Minibinder design review: pectinesterase

The target is pectinesterase from Pentapetalae.

Target sequence: METSFLGLALAATLILQFSTPINSSFSATTSLPSRNTYIEYIKTSCYNSTFYPKLCYHTLVIYASTIKTSPKLLAKTALNVSLINTNSASRLMIRVSKIPGLEPRVVAATLDCLEEVGDSVYELQRSMEEIGHAGGSDFSKAMSDVETWVSAALTDDDTCLDGFAEEVVNKKVTAIVKRHIQRIARLTSNALALVNRYASTQANLP

Starting binder sequence: ESLKMLKKLLAKGIKFAKKVIEMHREHRHHHGHEHGPHLDESIQAAKRVVELFLEKYIDYLTPEEIEELRELLEALRAM

Predicted complex (target, then binder):
């Protein structure tokens, strides 16, 4: 009962944030961050900390109002983007495994990659659970657990990609798989960087 | 069962740390003294992963695993 009222109040606040502003005259409210501030925070964080800053920015900027200037929410959102895309890649691998007429080496690589991407999903789910908890009184230990899960997920994505690196047959299928797996590996790499940045700041923000 | 999962994570953690060390060596070879902040984040993440296994899980590690992790940590700290 009480949680439903609190949830409605939060939703109403978000709707008001996206309402059309009153026309013409602007009063600068110097003490409140703007959406431009939130966008710039994401851009600076991506370009200072990640190997794939363009991908980082374009996939996270749509969450600017949720992330604001929180290193924790930035890292958690990046993990969630990686998880969503890794789940989609897992479903792609299932569909690829059912394509008739693939060369036996491509079938074997597909089945191995399906296992790796499945493990990556599990590990990203565990990282999301762990980052959500402050680990009681041990923030540093909790964040080391998060980094262990995310680095394991990245390792699985890279292992899948390596298994397809030398394939020269079934070029259309192989190119599609490599493109999608490279994308999730890059998203997970970016998420790991942002997780480590959050862990390194001792998270003065919630 | 839980030990099997731990050993699986250990193998992935070692593979990740070795990849980070190789990336650092390749980066220096091609770029000399260029130290991008994104490589620094990966080095710190690898340190934390290795330190976690040595600190939290040492009782489940073989002497060979402990020595490998210590060598990786020494290499990461020198970077």

Nothing here is measured in the laboratory: all structures and binding effects are computational predictions.

1. Lys12Asp with Arg48Tyr sends computed binding sharply down from the starting design. On the binder's first helix, Lys12 forms salt bridges with target Asp119, Glu123 and Asp156. On the second, Arg48 pairs with target Glu147 and hydrogen-bonds to Asn196 and Ser200. The variant cannot be placed reliably on the target. Removing both positive charges and pointing an acid at an acidic patch probably explains this, though neither mutation is tested alone.

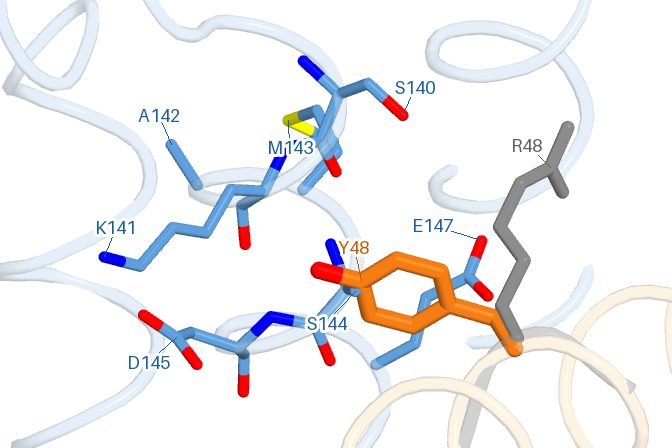
Arg48Tyr overlaid on the earlier pose near target Ser144 and Glu147, with the old side chain gray, the new one orange and target residues blue. Only one of the repeated predictions is pictured each time, with dashes for its possible hydrogen bonds; some don't hold up in repeat predictions, and the text doesn't count them.

2. With Phe16Ser and Glu41Phe, computed binding falls far below the start. Binder Phe16, on the first helix, rests against target Ser151 and Leu192. Binder Glu41, on the second, lies against target Ser49, Ala193 and Arg197 and hydrogen-bonds to Asn196. No dependable complex emerges. Serine likely leaves a hydrophobic contact unfilled, while the new ring cannot make glutamate's side-chain hydrogen bond.

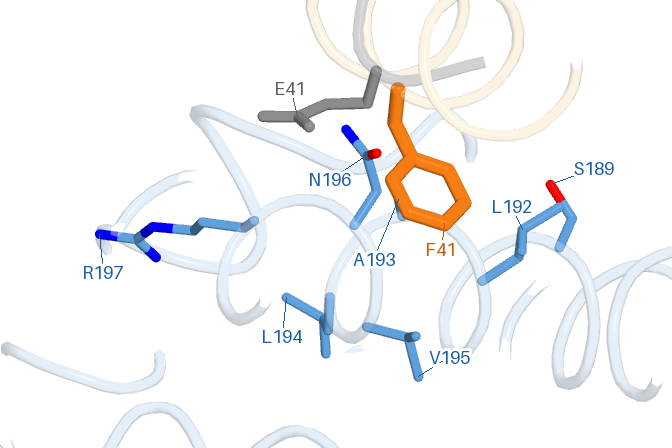
Glu41Phe overlaid on the earlier pose near target Ala193, Asn196 and Arg197.

3. His38Pro and Glu41Val together bring computed binding down by a large margin. In the starting design, His38 sits early in the second helix and touches the target loop at Thr50 and Phe51. The variant's position is uncertain, so its contacts cannot be read. Valine gives up the polar end of Glu41, but this step cannot divide the loss between the mutations.

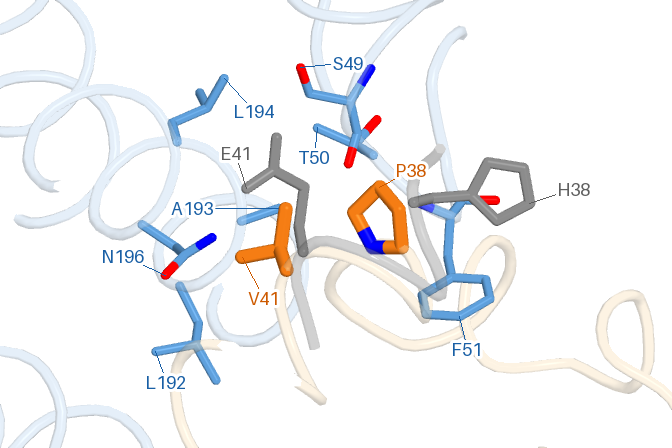
His38Pro and Glu41Val overlaid on the earlier pose near target Thr50, Phe51 and Asn196.

4. Computed binding drops steeply with Lys19Tyr and Glu41Val. Lys19, on the binder's first helix, has a salt bridge to target Asp158, which tyrosine only grazes. Binder Val41 touches target Ala193 and Asn196, but lacks the hydrogen bonds to Asn196 and the reach to Ser49 and Arg197. Lost polar contacts at both sites are a plausible cause.

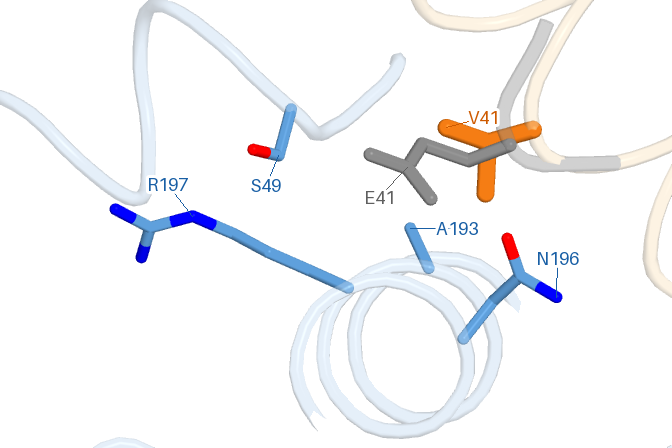
Glu41Val beside target Ser49, Ala193, Asn196 and Arg197.

5. Leu39Val and Glu41Asp shorten two side chains on the second helix, and computed binding goes down. Binder Val39 still touches target Phe51, as leucine does. Binder Asp41 keeps the hydrogen bonds to target Asn196 but loses the packing against Ser49, Ala193 and Arg197. Nearby, binder Gln44 loses its hydrogen bond to target Ser200.

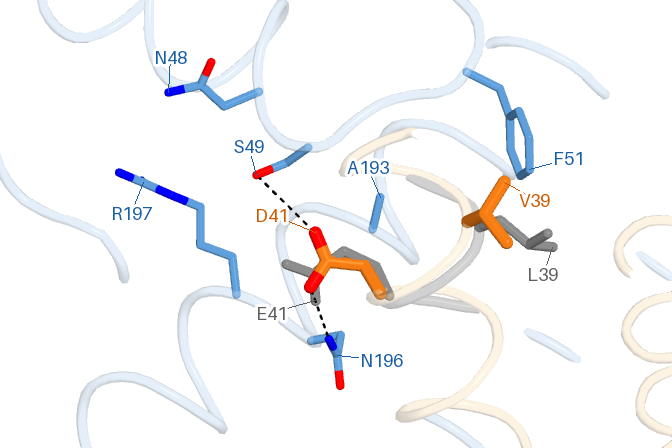
Leu39Val and Glu41Asp beside target Phe51, Ala193, Asn196 and Arg197.

6. Glu41Asp alone also lowers computed binding, so a loss does not require Leu39Val. Here the aspartate hydrogen-bonds to and touches target Asn196, and even forms a salt bridge with Arg197. However, it no longer reaches target Ser49 or Ala193, and the bond from binder Gln44 to target Ser200 disappears again. The new charge pair apparently does not make up for these losses.

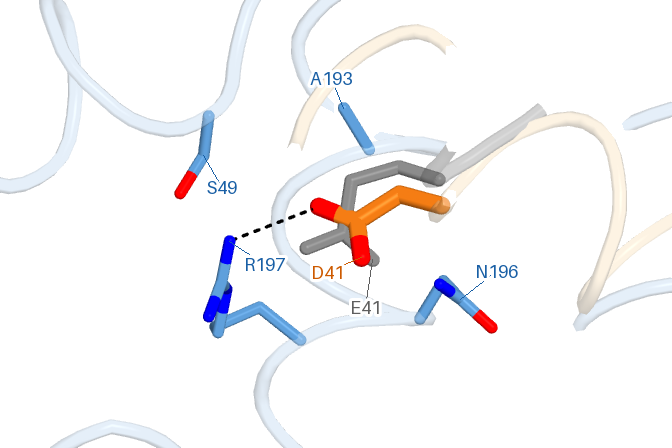
Glu41Asp beside target Ser49, Ala193, Asn196 and Arg197.

7. Lys12His with Pro37Tyr takes computed binding far down. Besides its salt bridges, binder Lys12 lies along target Ala152, Thr155 and Asp156, while binder Pro37, at the beginning of the second helix, meets target Asn48. The variant has no trustworthy placement. Histidine is shorter than lysine and mostly neutral, so it probably serves the acidic patch poorly, though the tyrosine may also contribute.

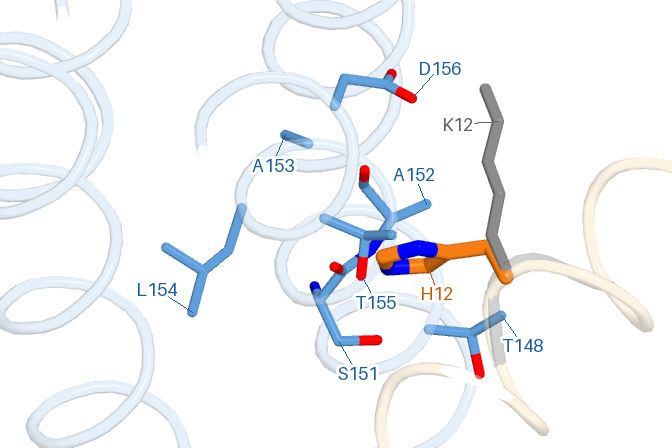
Lys12His overlaid on the earlier pose near target Ala152, Thr155 and Asp156.

8. Val49His, on its own, causes a large fall in computed binding. Binder Val49 sits on the second helix against target Glu147 and Thr148. With histidine there, the model settles on no clear complex. This suggests a snug site that suits a compact nonpolar side chain better than a larger polar ring.

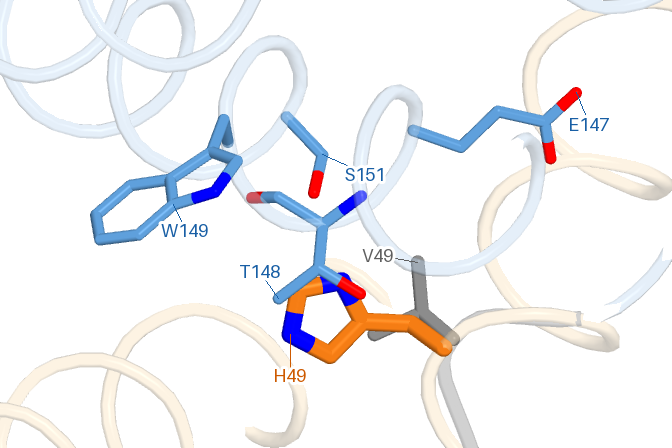
Val49His overlaid on the earlier pose near target Glu147 and Thr148.

9. Lys12Trp and Ala45Tyr introduce two large aromatics, and computed binding goes down sharply. Binder Ala45, in the second helix, lies against target Leu192 and Asn196, with a backbone hydrogen bond to the latter. The new contacts cannot be established. Tyrosine may be too large for that space, and tryptophan, like the other replacements for binder Lys12, removes the positive charge facing the target's acids.

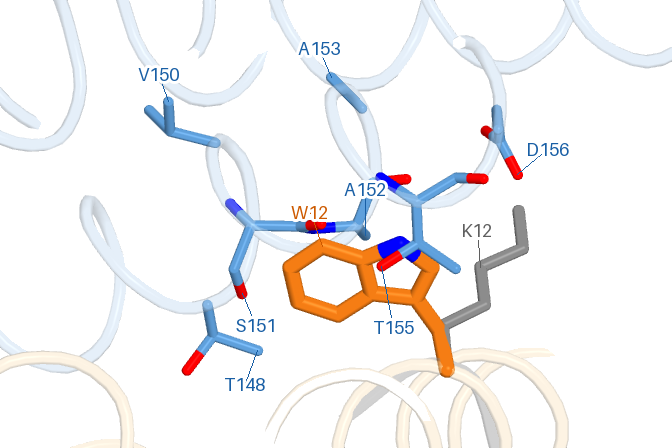
Lys12Trp overlaid on the earlier pose near target Ala152, Thr155 and Asp156.

10. Computed binding is far lower with Arg48Gln and Val49Gln. Both original binder residues engage target Glu147, one by charge and the other by packing, and the variant has no reliable docking position. Glutamine cannot form arginine's salt bridge. At position 49 it is, like histidine, larger and more polar than valine, so either mutation could be responsible.

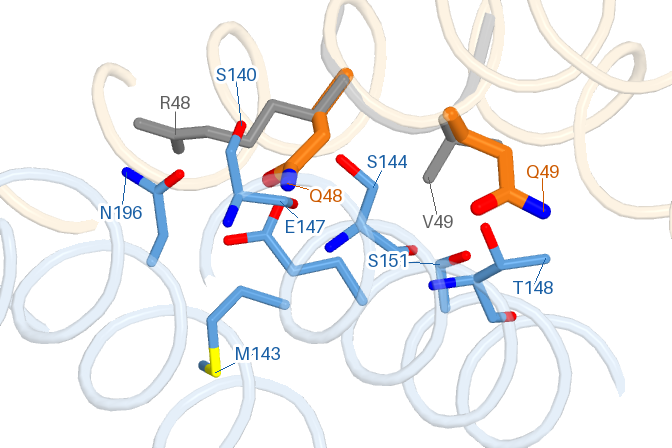
Arg48Gln and Val49Gln overlaid on the earlier pose near target Glu147, Thr148 and Asn196.

11. Phe16Val alone drives computed binding far down. The binder loses the ring that meets target Ser151 and Leu192, and its placement becomes uncertain. Since valine is also nonpolar, hydrophobicity alone seems insufficient. The position probably needs phenylalanine's reach and surface, which the serine of step 2 also lacks.

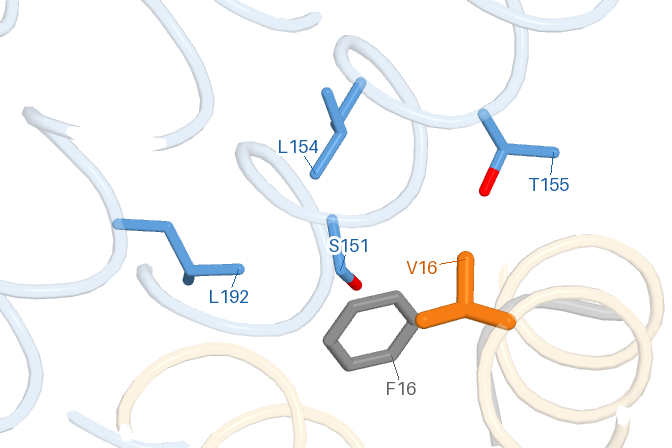
Phe16Val overlaid on the earlier pose near target Ser151 and Leu192.

12. Ser42Phe alone sends computed binding sharply up. Ser42, on the binder's second helix, only brushes target Phe51, whereas phenylalanine nestles among target Phe51, Leu154, Ser189, Leu192 and Ala193. It appears to fill a largely hydrophobic pocket between the target's loop and helices. The gain comes despite loss of the salt bridge from binder Lys19 to target Asp158. This variant replaces the start as the best design so far.

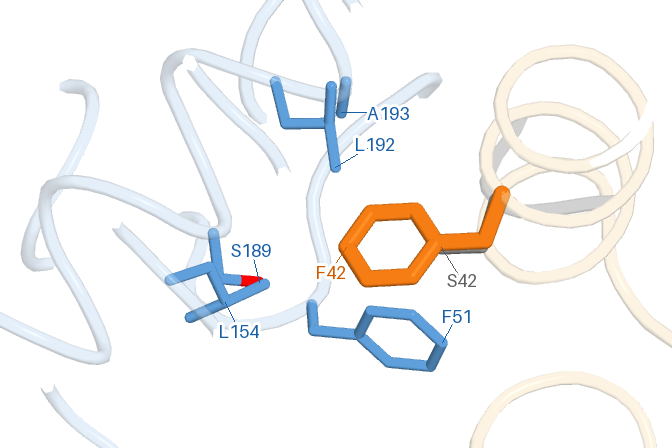
Ser42Phe among target Phe51, Leu154, Ser189, Leu192 and Ala193.

13. With His38Pro and Ala45Ile added to the Phe42 design, computed binding goes up. Binder Pro38 touches target Ser49, Thr50 and Phe51, just as histidine does in this background. Binder Ile45 keeps target Leu192 and Asn196 and also reaches Glu147. Elsewhere, binder Leu52 gains contact with target Thr148, while binder Glu41 loses its packing against target Ala193 and Asn196 and its backbone hydrogen bond. Fuller packing at position 45 is a plausible reason, but neither mutation is isolated. Both are carried forward, so proline at 38 is acceptable here despite step 3.

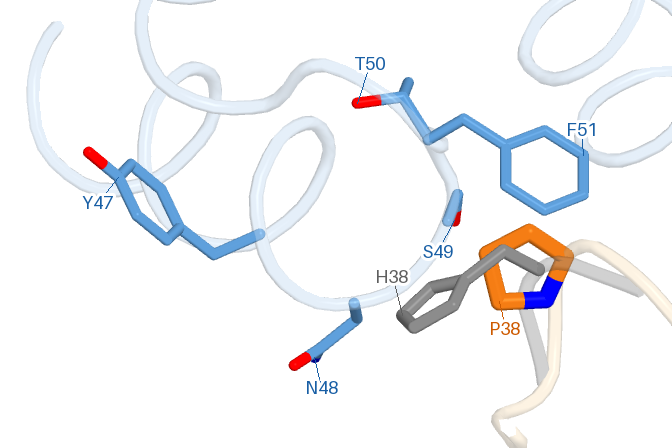
His38Pro beside target Ser49, Thr50 and Phe51.

14. Met5Ile puts computed binding far below that of the best design so far. Binder Met5, early in the first helix, lies against target Tyr122, and the variant yields no dependable complex. Methionine's long, flexible chain may reach the ring where branched isoleucine cannot, although this contact hardly explains so large a loss.

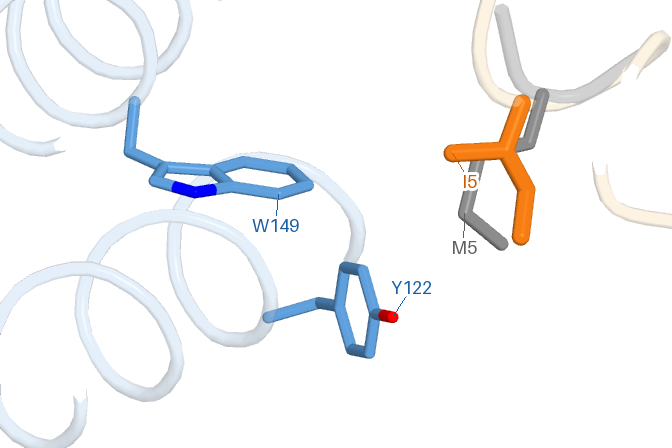
Met5Ile overlaid on the earlier pose near target Tyr122 and Trp149.

15. Phe16Gly and Met23Val lower computed binding greatly. On the binder's first helix, Phe16 covers target Ser151 and Leu192, and Met23 reaches target Phe51. Where the variant sits is unclear. Glycine removes the side chain and tends to destabilize helices, and the result fits the other small residues tried at 16. The separate cost of Met23Val is unknown.

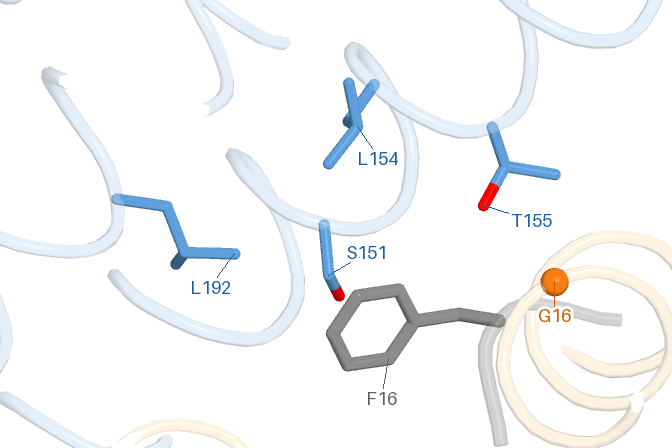
Phe16Gly overlaid on the earlier pose near target Ser151 and Leu192.

16. Computed binding rises with Glu1Met and Glu41Ala. At the binder's N-terminus, Glu1 has no consistent partner, while methionine settles against target Trp149. Binder Glu41 by now retains only a hydrogen bond to target Asn196, which alanine exchanges for a packing contact. Binder Phe42 also picks up target Leu154 again, a contact seen in step 12. Glutamate's reduced role may explain why shortening it is tolerated here, unlike in step 6. The gain cannot be assigned to either mutation, and both are kept.

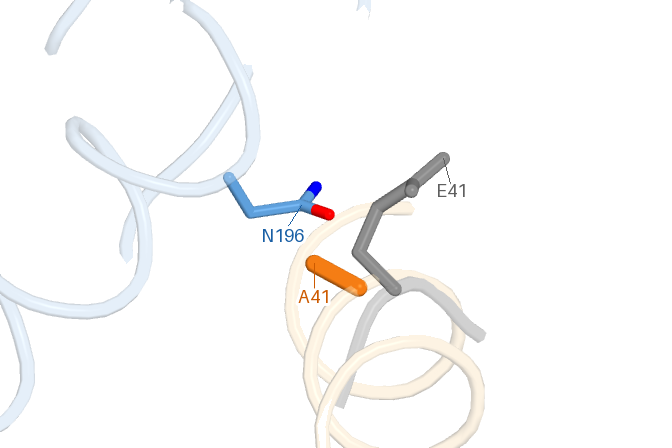
Glu41Ala beside target Asn196.

17. Phe42His with Ile45Thr leaves computed binding about unchanged. Binder His42 keeps target Phe51 and Leu192, loses Leu154 and Ala193, and hydrogen-bonds to Ser189. Binder Thr45 touches target Glu147 and Leu192 and hydrogen-bonds to Glu147 and Asn196. Binder Ala41 gains contact with target Ala193 and a backbone hydrogen bond to Asn196, and binder Arg48 bonds to target Ser200. The added polar contacts seem to offset the reduced hydrophobic packing. Neither mutation is carried forward.

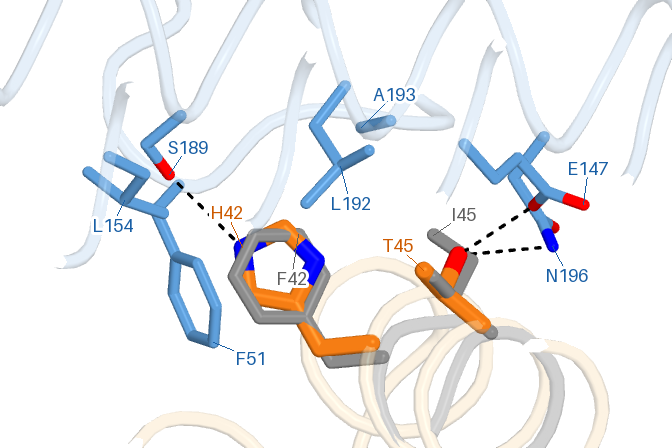
Phe42His and Ile45Thr among target Phe51, Glu147, Ser189, Leu192 and Asn196.

The best design overall comes from step 16 and carries Glu1Met, His38Pro, Glu41Ala, Ser42Phe and Ala45Ile. Its computed binding is far above the start, and its interface is predicted with confidence.

Final binder sequence: MSLKMLKKLLAKGIKFAKKVIEMHREHRHHHGHEHGPPLDAFIQIAKRVVELFLEKYIDYLTPEEIEELRELLEALRAM

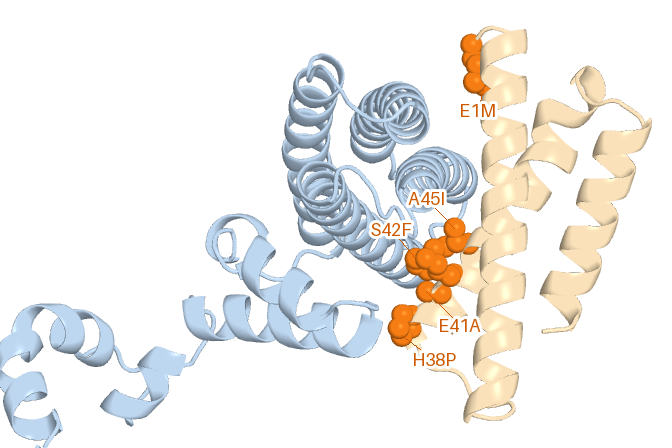
The whole final complex, with the target pale blue, the binder pale orange and side chains that differ from the start as orange spheres.

The predictions favor a binder that fills the hydrophobic area around target Phe51 and Leu192. The clearest evidence is for phenylalanine at binder positions 16 and 42, flanked by Met23, Pro38, Leu39 and Ile45. Histidine at 42 with threonine at 45 does about as well, with both finding hydrogen-bond partners. Single mutations also support compact Val49 against target Thr148 and flexible Met5 against target Tyr122. Met1, against target Trp149, and Ala41 are favored as a pair.

Around this core, the models favor positive charges facing the target's acids: binder Lys12 toward Asp119, Glu123 and Asp156, and binder Arg48 toward Glu147, though both are changed only in double mutants. Binder Lys8 and Lys56 make further salt bridges whose value is untested. The predictions argue against shrinking Phe16, putting isoleucine at 5, placing a larger polar residue at 49 or swapping Glu41 for aspartate. Less directly, they also argue against giving up the positive charges at 12 and 48.